The target was the large ribosomal RNA subunit accumulation protein YceD from Gammaproteobacteria.

Target sequence: MSYEQLPKKIDPIKFVTLETSLSGTINLEDMTRLSACIEGGDPLVSADLKFYRSRQGFRIIEGSCRAQVNLLCQRCLEPTAVPLEAKIALVIVSDDERAKKLPKQYDALILQETPISLAEMVEEELLLCLPSVPRHSDEQCNASMSDYEDSEAVEVTKPNPFDVLSTLKKE

Starting binder sequence: RYFYEFDYLGYTVTVYRRRRHSSIYYFLFIYRKRNGKKYLIRFFRVESDDEAAAILRAFDYIDALLQ

Predicted starting complex, target first:
Amino acid sequence: MSYEQLPKKIDPIKFVTLETSLSGTINLEDMTRLSACIEGGDPLVSADLKFYRSRQGFRIIEGSCRAQVNLLCQRCLEPTAVPLEAKIALVIVSDDERAKKLPKQYDALILQETPISLAEMVEEELLLCLPSVPRHSDEQCNASMSDYEDSEAVEVTKPNPFDVLSTLKKE
Amino acid sequence: RYFYEFDYLGYTVTVYRRRRHSSIYYFLFIYRKRNGKKYLIRFFRVESDDEAAAILRAFDYIDALLQ
Repeated sequence: MSYEQLPKKIDPIKFVTLETSLSGTINLEDMTRLSACIEGGDPLVSADLKFYRSRQGFRIIEGSCRAQVNLLCQRCLEPTAVPLEAKIALVIVSDDERAKKLPKQYDALILQETPISLAEMVEEELLLCLPSVPRHSDEQCNASMSDYEDSEAVEVTKPNPFDVLSTLKKE
Repeated sequence: RYFYEFDYLGYTVTVYRRRRHSSIYYFLFIYRKRNGKKYLIRFFRVESDDEAAAILRAFDYIDALLQ
């Protein structure tokens, strides 16, 4: 695992030409949009990225990034830890028209100027990974599970002859 | 550049558009201002090929806050 701080600005075209690999960390605080959506988290976001040209001539950025963030659980409104992992498969293109023609497994990075912010590029991938309704697991959440009026149900479970199973008490 | 912002009924809405595969996504960040600072109160990620329809999500949310 690399702990090297990655550069803040990159030239993706130059990195493709050089067949650059990046492995290291990015400061979460440099991801201002993501930071505004979360309740803090691990200050270091890890990223592993490769820049290369495919056999078809596409300029590709491939890899992954990982963040550990805290989000408000929508059931109990207390923070819950959420791992984010984005798989990155981007083709560098100059405009939206070329982006529309990419193979389905690739997303477009529309590049109009260099250098670009590495943090901003990775941040956009992480924003796509945010859960719409973050929640604790049922075991870790203190919220009441009775948000609906439901009919009373009586469940009777008979144990097998050699085991005794507890049954839920009826109110 | 695929972002802009506007004010609506005392809130600031920042809109980011992102193309991914054949889909268009709008990221809508809704802020309230207090004491010169901007506070995120809601985030929407909306898949739509109609920008006006997508940002109606933010208008509807803000309208509901003021009822």

No binding measurements were used here, and every structure and outcome is a computed prediction.

## Mutant 1: position 40

The predicted effect on affinity of changing binder Leu40 to Phe was beneficial. Both side chains, on the binder's fourth strand, lay against Ala36 and Cys37 of a target helix, although the pose shifted. The broader ring may have covered these small residues more fully. This mutant became the working design, the basis for further edits.

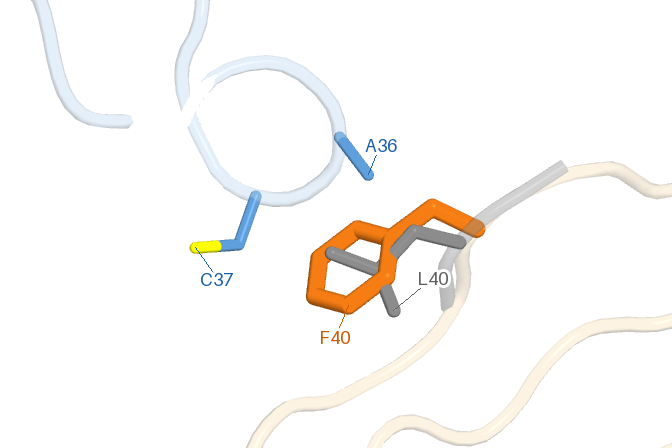
Leu40 to Phe beside target Ala36 and Cys37, with the old side chain in gray, the new one in orange and target residues in blue. Each close-up shows one of several predicted models, with close polar atoms joined by dashes; a bond that most other predictions lack is treated as absent in the text.

## Mutant 2: positions 25 and 45

Carrying Tyr25 to His and Arg45 to Gln, the binder was predicted to bind worse than the working design. Tyr25 and Arg45 had both rested on target Leu128, and Arg45 had hydrogen-bonded to the backbone of target Leu127, Leu128 and Leu130. In a different pose, neither replacement held a steady contact. Both edits were dropped, their separate costs unknown.

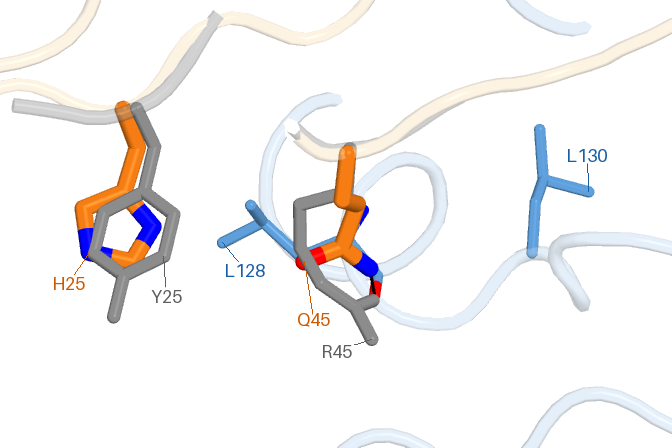
Tyr25 to His and Arg45 to Gln near target Leu128 and Leu130, with the old binder overlaid on the new pose.

## Mutant 3: positions 1 and 16

Incorporating Arg1 to Tyr and Tyr16 to Val was expected to reduce affinity. Arg1 had formed a salt bridge with target Glu124, while Tyr16, on the second strand, had lain against target Arg33. The mutant could not be placed reliably and was discarded. Either the lost charge or the lost ring could have been responsible.

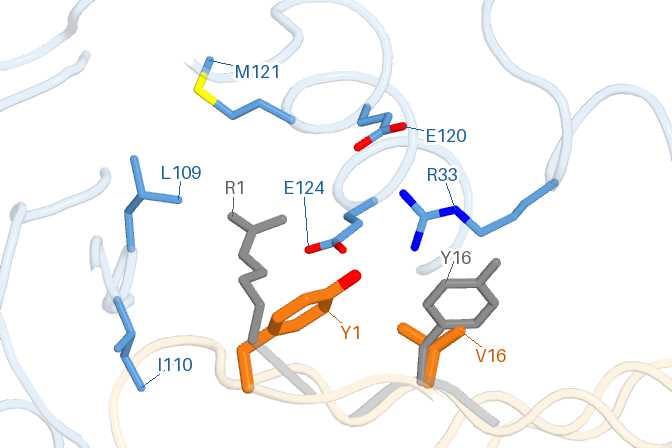
Arg1 to Tyr and Tyr16 to Val, overlaid on the earlier pose, with target residues including Arg33 and Glu124.

## Mutant 4: position 61

No effect on affinity was expected from Tyr61 to Phe. In the binder's helix, the tyrosine had only grazed target Asn160, and phenylalanine made no steady contact, so the hydroxyl appeared dispensable. The working design was unchanged.

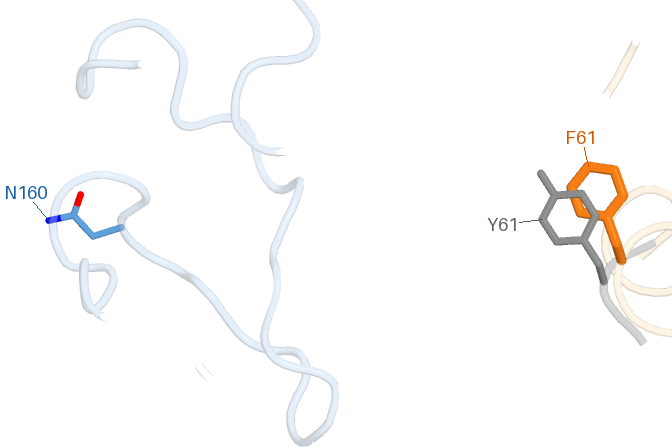
Tyr61 to Phe near target Asn160.

## Mutant 5: position 40

With Phe40 changed to Val, the binder was predicted to bind less well than the working design, and no dependable pose emerged. Valine was probably too short to cover target Ala36 and Cys37 as the ring had. Phe40 stayed.

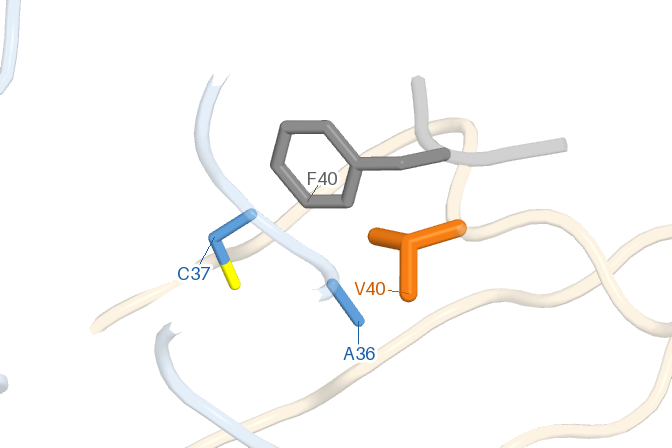
Phe40 to Val beside target Ala36 and Cys37.

## Mutant 6: position 27

Introducing Phe27 to Leu was predicted to reduce affinity. The ring, on the third strand, had met target Leu127 and Leu128, whereas the mutant's placement was uncertain. In this design the smaller side chain may have left that hydrophobic surface poorly covered. The edit was not kept.

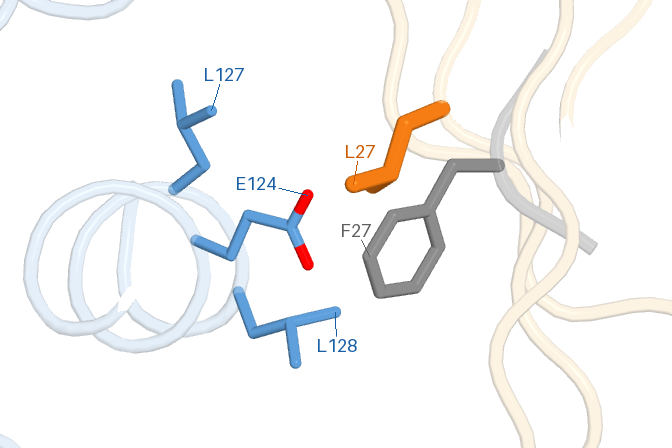
Phe27 to Leu near target Glu124, Leu127 and Leu128.

## Mutant 7: positions 18 and 20

The computed effect of Arg18 to Val with Arg20 to Glu was strongly detrimental. Arg18 had formed salt bridges with target Glu124 and Glu125, while Arg20 had paired with target Asp107 and touched Leu128. No reliable pose remained, plausibly because the edits removed positive charge and brought negative charge to an acidic surface. Both were discarded.

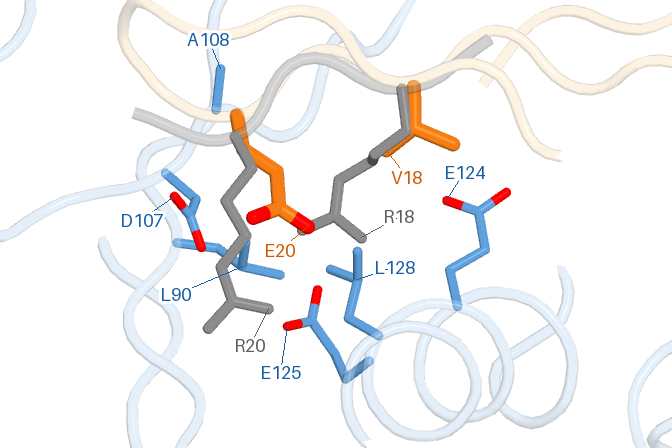
Arg18 to Val and Arg20 to Glu, overlaid on the earlier pose, with target residues including Asp107, Glu124 and Glu125.

## Mutant 8: position 16

Carrying Tyr16 to Gln, the binder was expected to bind worse than the working design and could not be positioned with confidence. A flat ring can lie along an arginine side chain, and glutamine presumably offered target Arg33 a poorer surface. Tyr16 was retained.

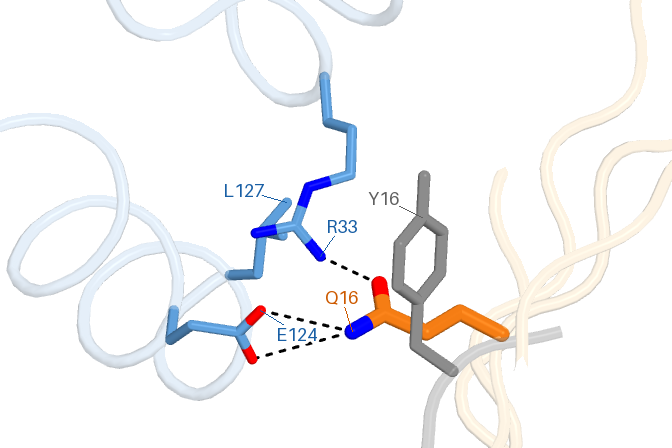
Tyr16 to Gln near target Arg33, Glu124 and Leu127.

## Mutant 9: position 19

Incorporating Arg19 to Tyr was predicted to boost affinity. On the second strand, the arginine had formed a salt bridge with target Asp96 but lain against the like-charged Lys100. Tyrosine hydrogen-bonded to Asp96, nestled against target Asp96, Ala99, Lys100 and Ile110, and made a backbone-to-backbone hydrogen bond with target Ala108. It seemed to improve packing and relieve repulsion while keeping a polar link. This mutant became the working design.

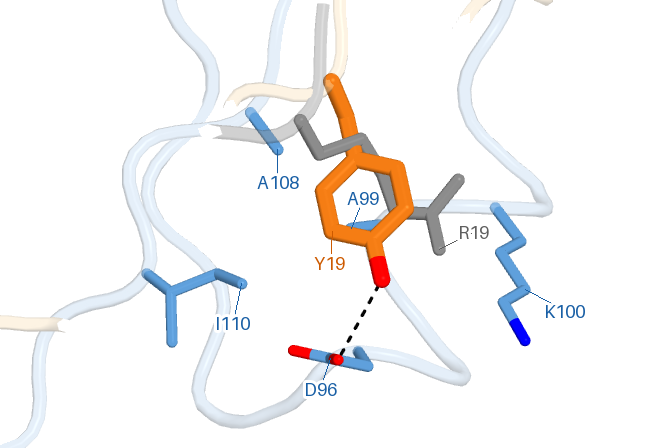
Arg19 to Tyr among target Asp96, Ala99, Lys100, Ala108 and Ile110.

## Mutant 10: positions 27 and 41

The modelled effect on affinity of Phe27 to Leu with Ile41 to Val was beneficial. Leu27 only brushed target Glu124, Leu127 and Leu128, which the ring had pressed against, and neither residue at position 41 contacted the target steadily. The pose shifted, and binder Arg18 gained contact with target Leu128. Since Phe27 to Leu had fared worse alone, its effect may have depended on Val41 or the newly acquired Tyr19; the contacts did not settle this. Both edits were carried forward.

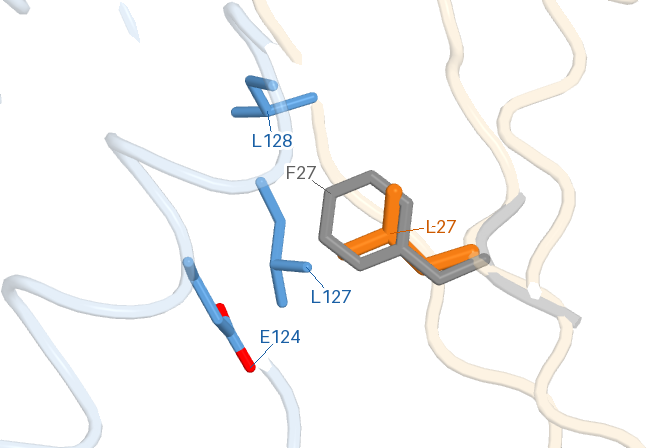
Phe27 to Leu beside target Glu124, Leu127 and Leu128.

## Mutant 11: position 18

Bearing Arg18 to Val, the binder was predicted to bind worse than the working design. Valine touched target Glu124 and Leu128 but could not replace the salt bridges to Glu124 and Glu125. As the pose shifted, binder Arg20 traded its salt bridge with target Asp107 for one with Glu125 and hydrogen-bonded to the backbone of target Ala108. This apparently did not compensate, and Arg18 was kept.

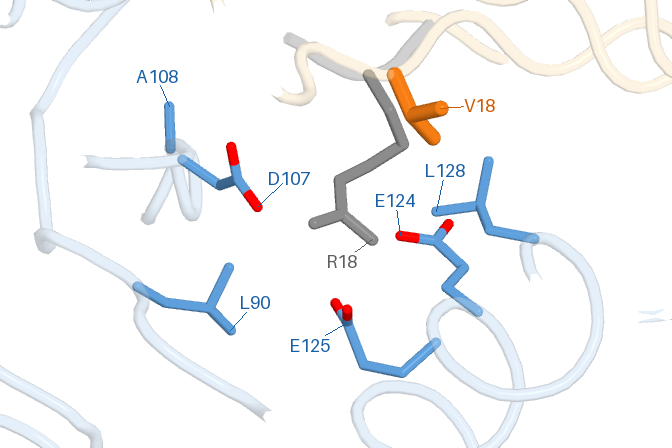
Arg18 to Val with target residues including Glu124, Glu125 and Leu128.

## Mutant 12: position 40

Introducing Phe40 to Ile was expected to reduce affinity sharply, and it left no trustworthy pose. Leucine, of the same size, had reached target Ala36 and Cys37 in the starting design, so shape probably mattered too. Isoleucine, like valine, branches next to the backbone and may have fitted this helix poorly. The edit was rejected.

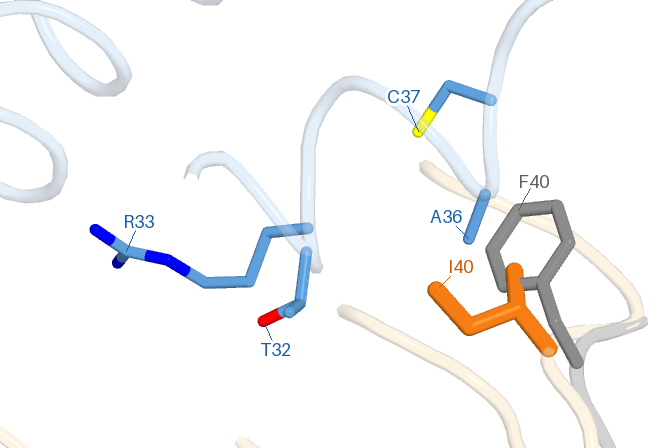
Phe40 to Ile, overlaid on the earlier pose, near target Thr32, Arg33, Ala36 and Cys37.

## Mutant 13: positions 16 and 40

The predicted effect of Tyr16 to Asp with Phe40 to Val was strongly detrimental. The edits removed the rings that had met target Arg33, Ala36 and Cys37, and the binder could not be placed reliably. Val40 had already fared worse alone, so the share due to Asp16 was unclear. Neither was kept.

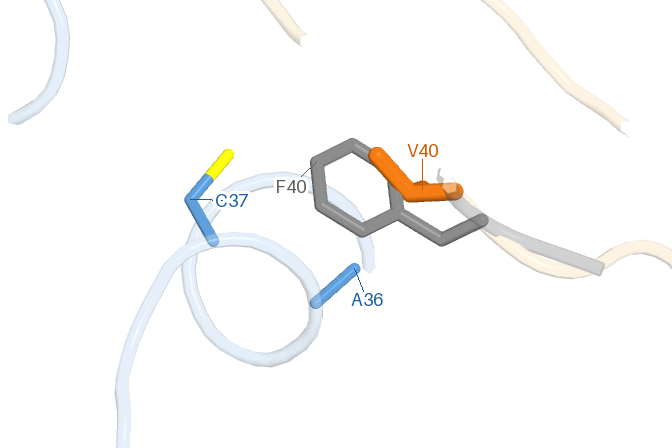
Phe40 to Val, overlaid on the earlier pose, beside target Ala36 and Cys37.

## Mutant 14: position 61

Carrying Tyr61 to His, the binder was predicted to bind less well than the working design. The pose shifted, but neither residue touched the target steadily, so the contacts offered no explanation. Tyr61 remained.

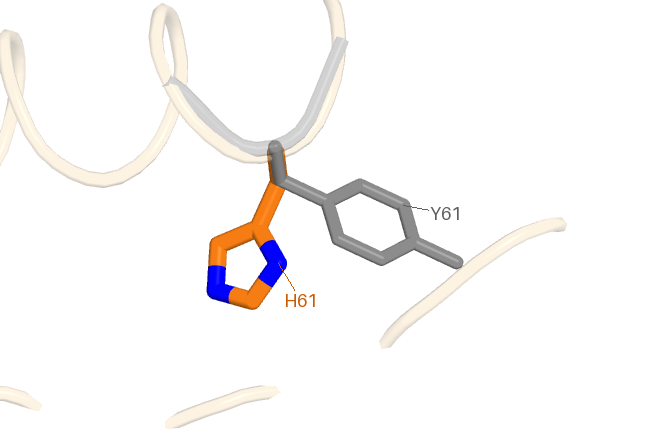
Tyr61 to His, with the old binder overlaid on the new pose and no target residue close enough to draw.

## Mutant 15: positions 2 and 21

Incorporating Tyr2 to Pro and His21 to Lys was expected to boost affinity. Position 2 had no steady target contact before or after. In a shifted pose, the loop residue Lys21 preserved the histidine's backbone hydrogen bond to target Asp107, added a salt bridge to it, and formed a backbone-to-backbone hydrogen bond with target Tyr106. These bonds offered a plausible explanation, although neither edit was tested alone. Both entered the working design.

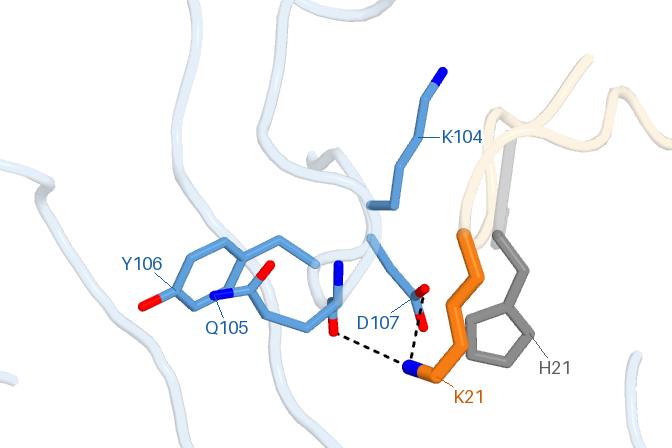
His21 to Lys beside target Lys104, Gln105, Tyr106 and Asp107.

## Mutant 16: position 47

Essentially no effect on affinity was expected from Glu47 to Arg. Although the pose shifted, neither side chain on the fourth strand engaged the target steadily, which probably explained why the charge reversal mattered little. It was not adopted.

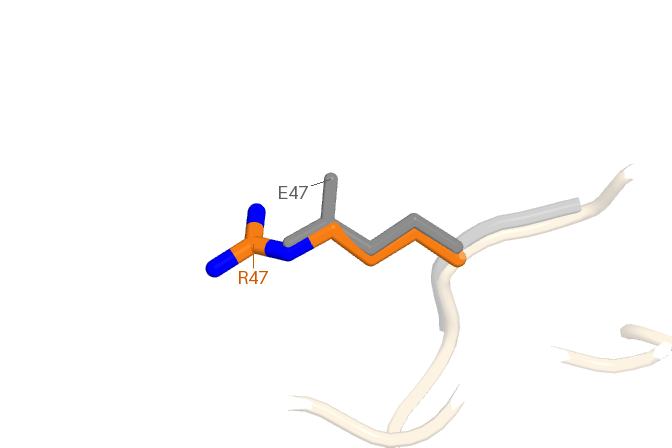
Glu47 to Arg, with no target residue close enough to draw.

## Mutant 17: position 19

With Tyr19 changed to Lys, the binder was predicted to bind worse than the working design. Lysine gave up the tyrosine's packing and hydrogen bonds and merely skimmed target Asp107. In the shifted pose, binder Arg20 gained a salt bridge to target Glu125, but Arg17, Arg18 and Lys21 lost their bonds to target Asp96, Glu125 and Tyr106, respectively. Like the original arginine, lysine seemed less suited than a neutral ring to a site beside target Lys100. Tyr19 was retained.

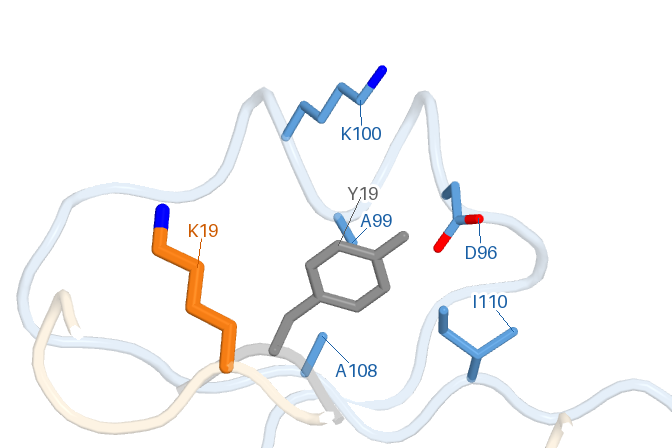
Tyr19 to Lys with target Asp96, Ala99, Lys100, Ala108 and Ile110.

## Mutant 18: positions 20 and 61

Introducing Arg20 to His and Tyr61 to Phe was predicted to leave affinity about the same. His20 still lay against target Asp107 and Leu128, with a hydrogen bond to Asp107 replacing the salt bridge, while position 61 stayed out of steady contact. The pose shifted, and binder Lys21 lost its Asp107 salt bridge and its backbone bond to target Tyr106. Histidine thus appeared tolerable, but neither edit was adopted.

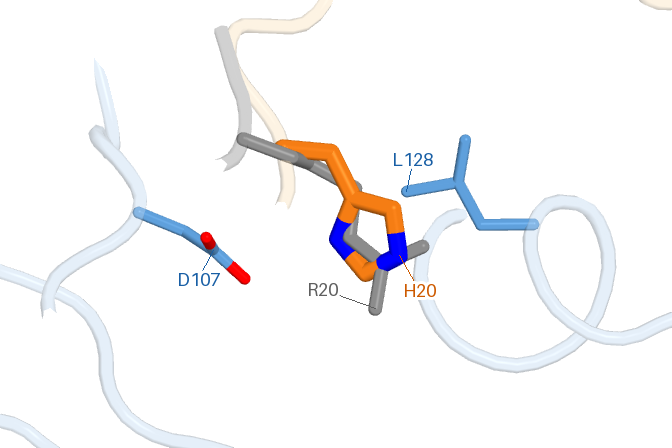
Arg20 to His beside target Asp107 and Leu128.

## Mutant 19: positions 34 and 42

No appreciable effect on affinity was predicted for Arg34 to Val with Arg42 to Ala. Neither arginine had held a steady target contact, nor did Ala42. In a shifted pose, Val34 met target Phe162 and binder Phe40 reached target Lys158, apparently without net benefit. The working design stood.

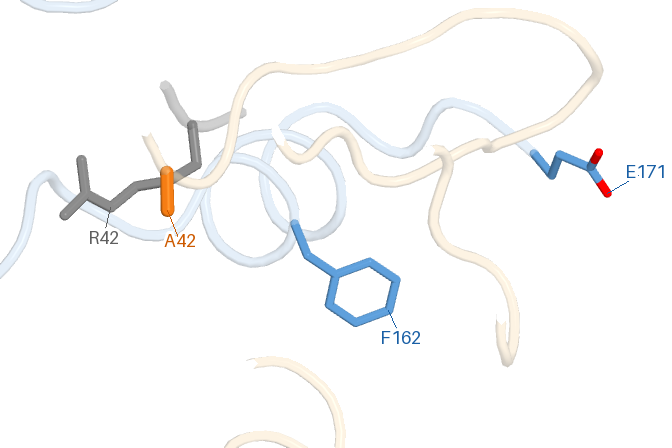
Arg42 to Ala near target Phe162 and Glu171.

## The final design and the target's preferences

The best design was mutant 15, which combined Tyr2 to Pro, Arg19 to Tyr, His21 to Lys, Phe27 to Leu, Leu40 to Phe and Ile41 to Val. It was predicted to bind far better than the starting design, through a confidently modelled interface.

Final binder sequence: RPFYEFDYLGYTVTVYRRYRKSSIYYLLFIYRKRNGKKYFVRFFRVESDDEAAAILRAFDYIDALLQ

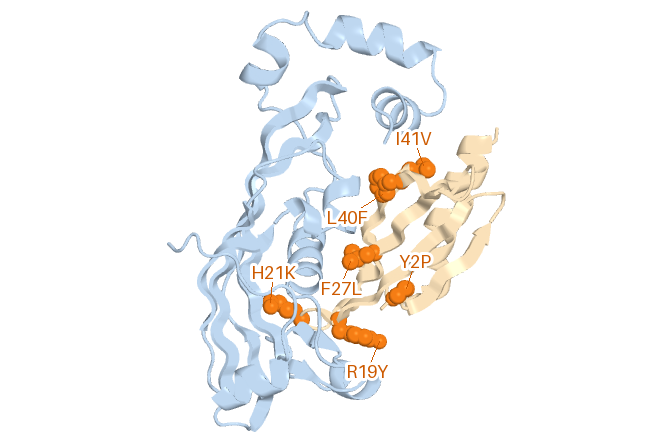
The final complex, with the target in pale blue, the binder in pale orange and side chains that differ from the start as orange spheres.

The predictions favored aromatic side chains at binder positions 16 and 40, with tyrosine against target Arg33 and phenylalanine over Ala36 and Cys37. Binder Tyr25, Phe29 and Phe43 extended this packing across target Leu127, Leu128 and Leu130, while Arg45 hydrogen-bonded to the backbone of those leucines and to target Ser132. None of these four was tested alone, and the preference at position 27 depended on context.

Along the second strand and the following loop, the predictions favored positive charge facing the target's acidic residues: Arg17 at Asp96, Arg18 at Glu124 and Glu125, and Arg20 and Lys21 at Asp107. Only Arg18 was tested alone, and histidine appeared acceptable at position 20. Position 19 was the exception, where tyrosine could both bond to target Asp96 and pack beside Lys100.

The changes to avoid, on these predictions, were valine or isoleucine at position 40, loss of the ring at 16, a positive side chain at 19, loss of charge at 18 (especially with glutamate at 20), joint replacement of Tyr25 and Arg45, and, for reasons unexplained, histidine at 61.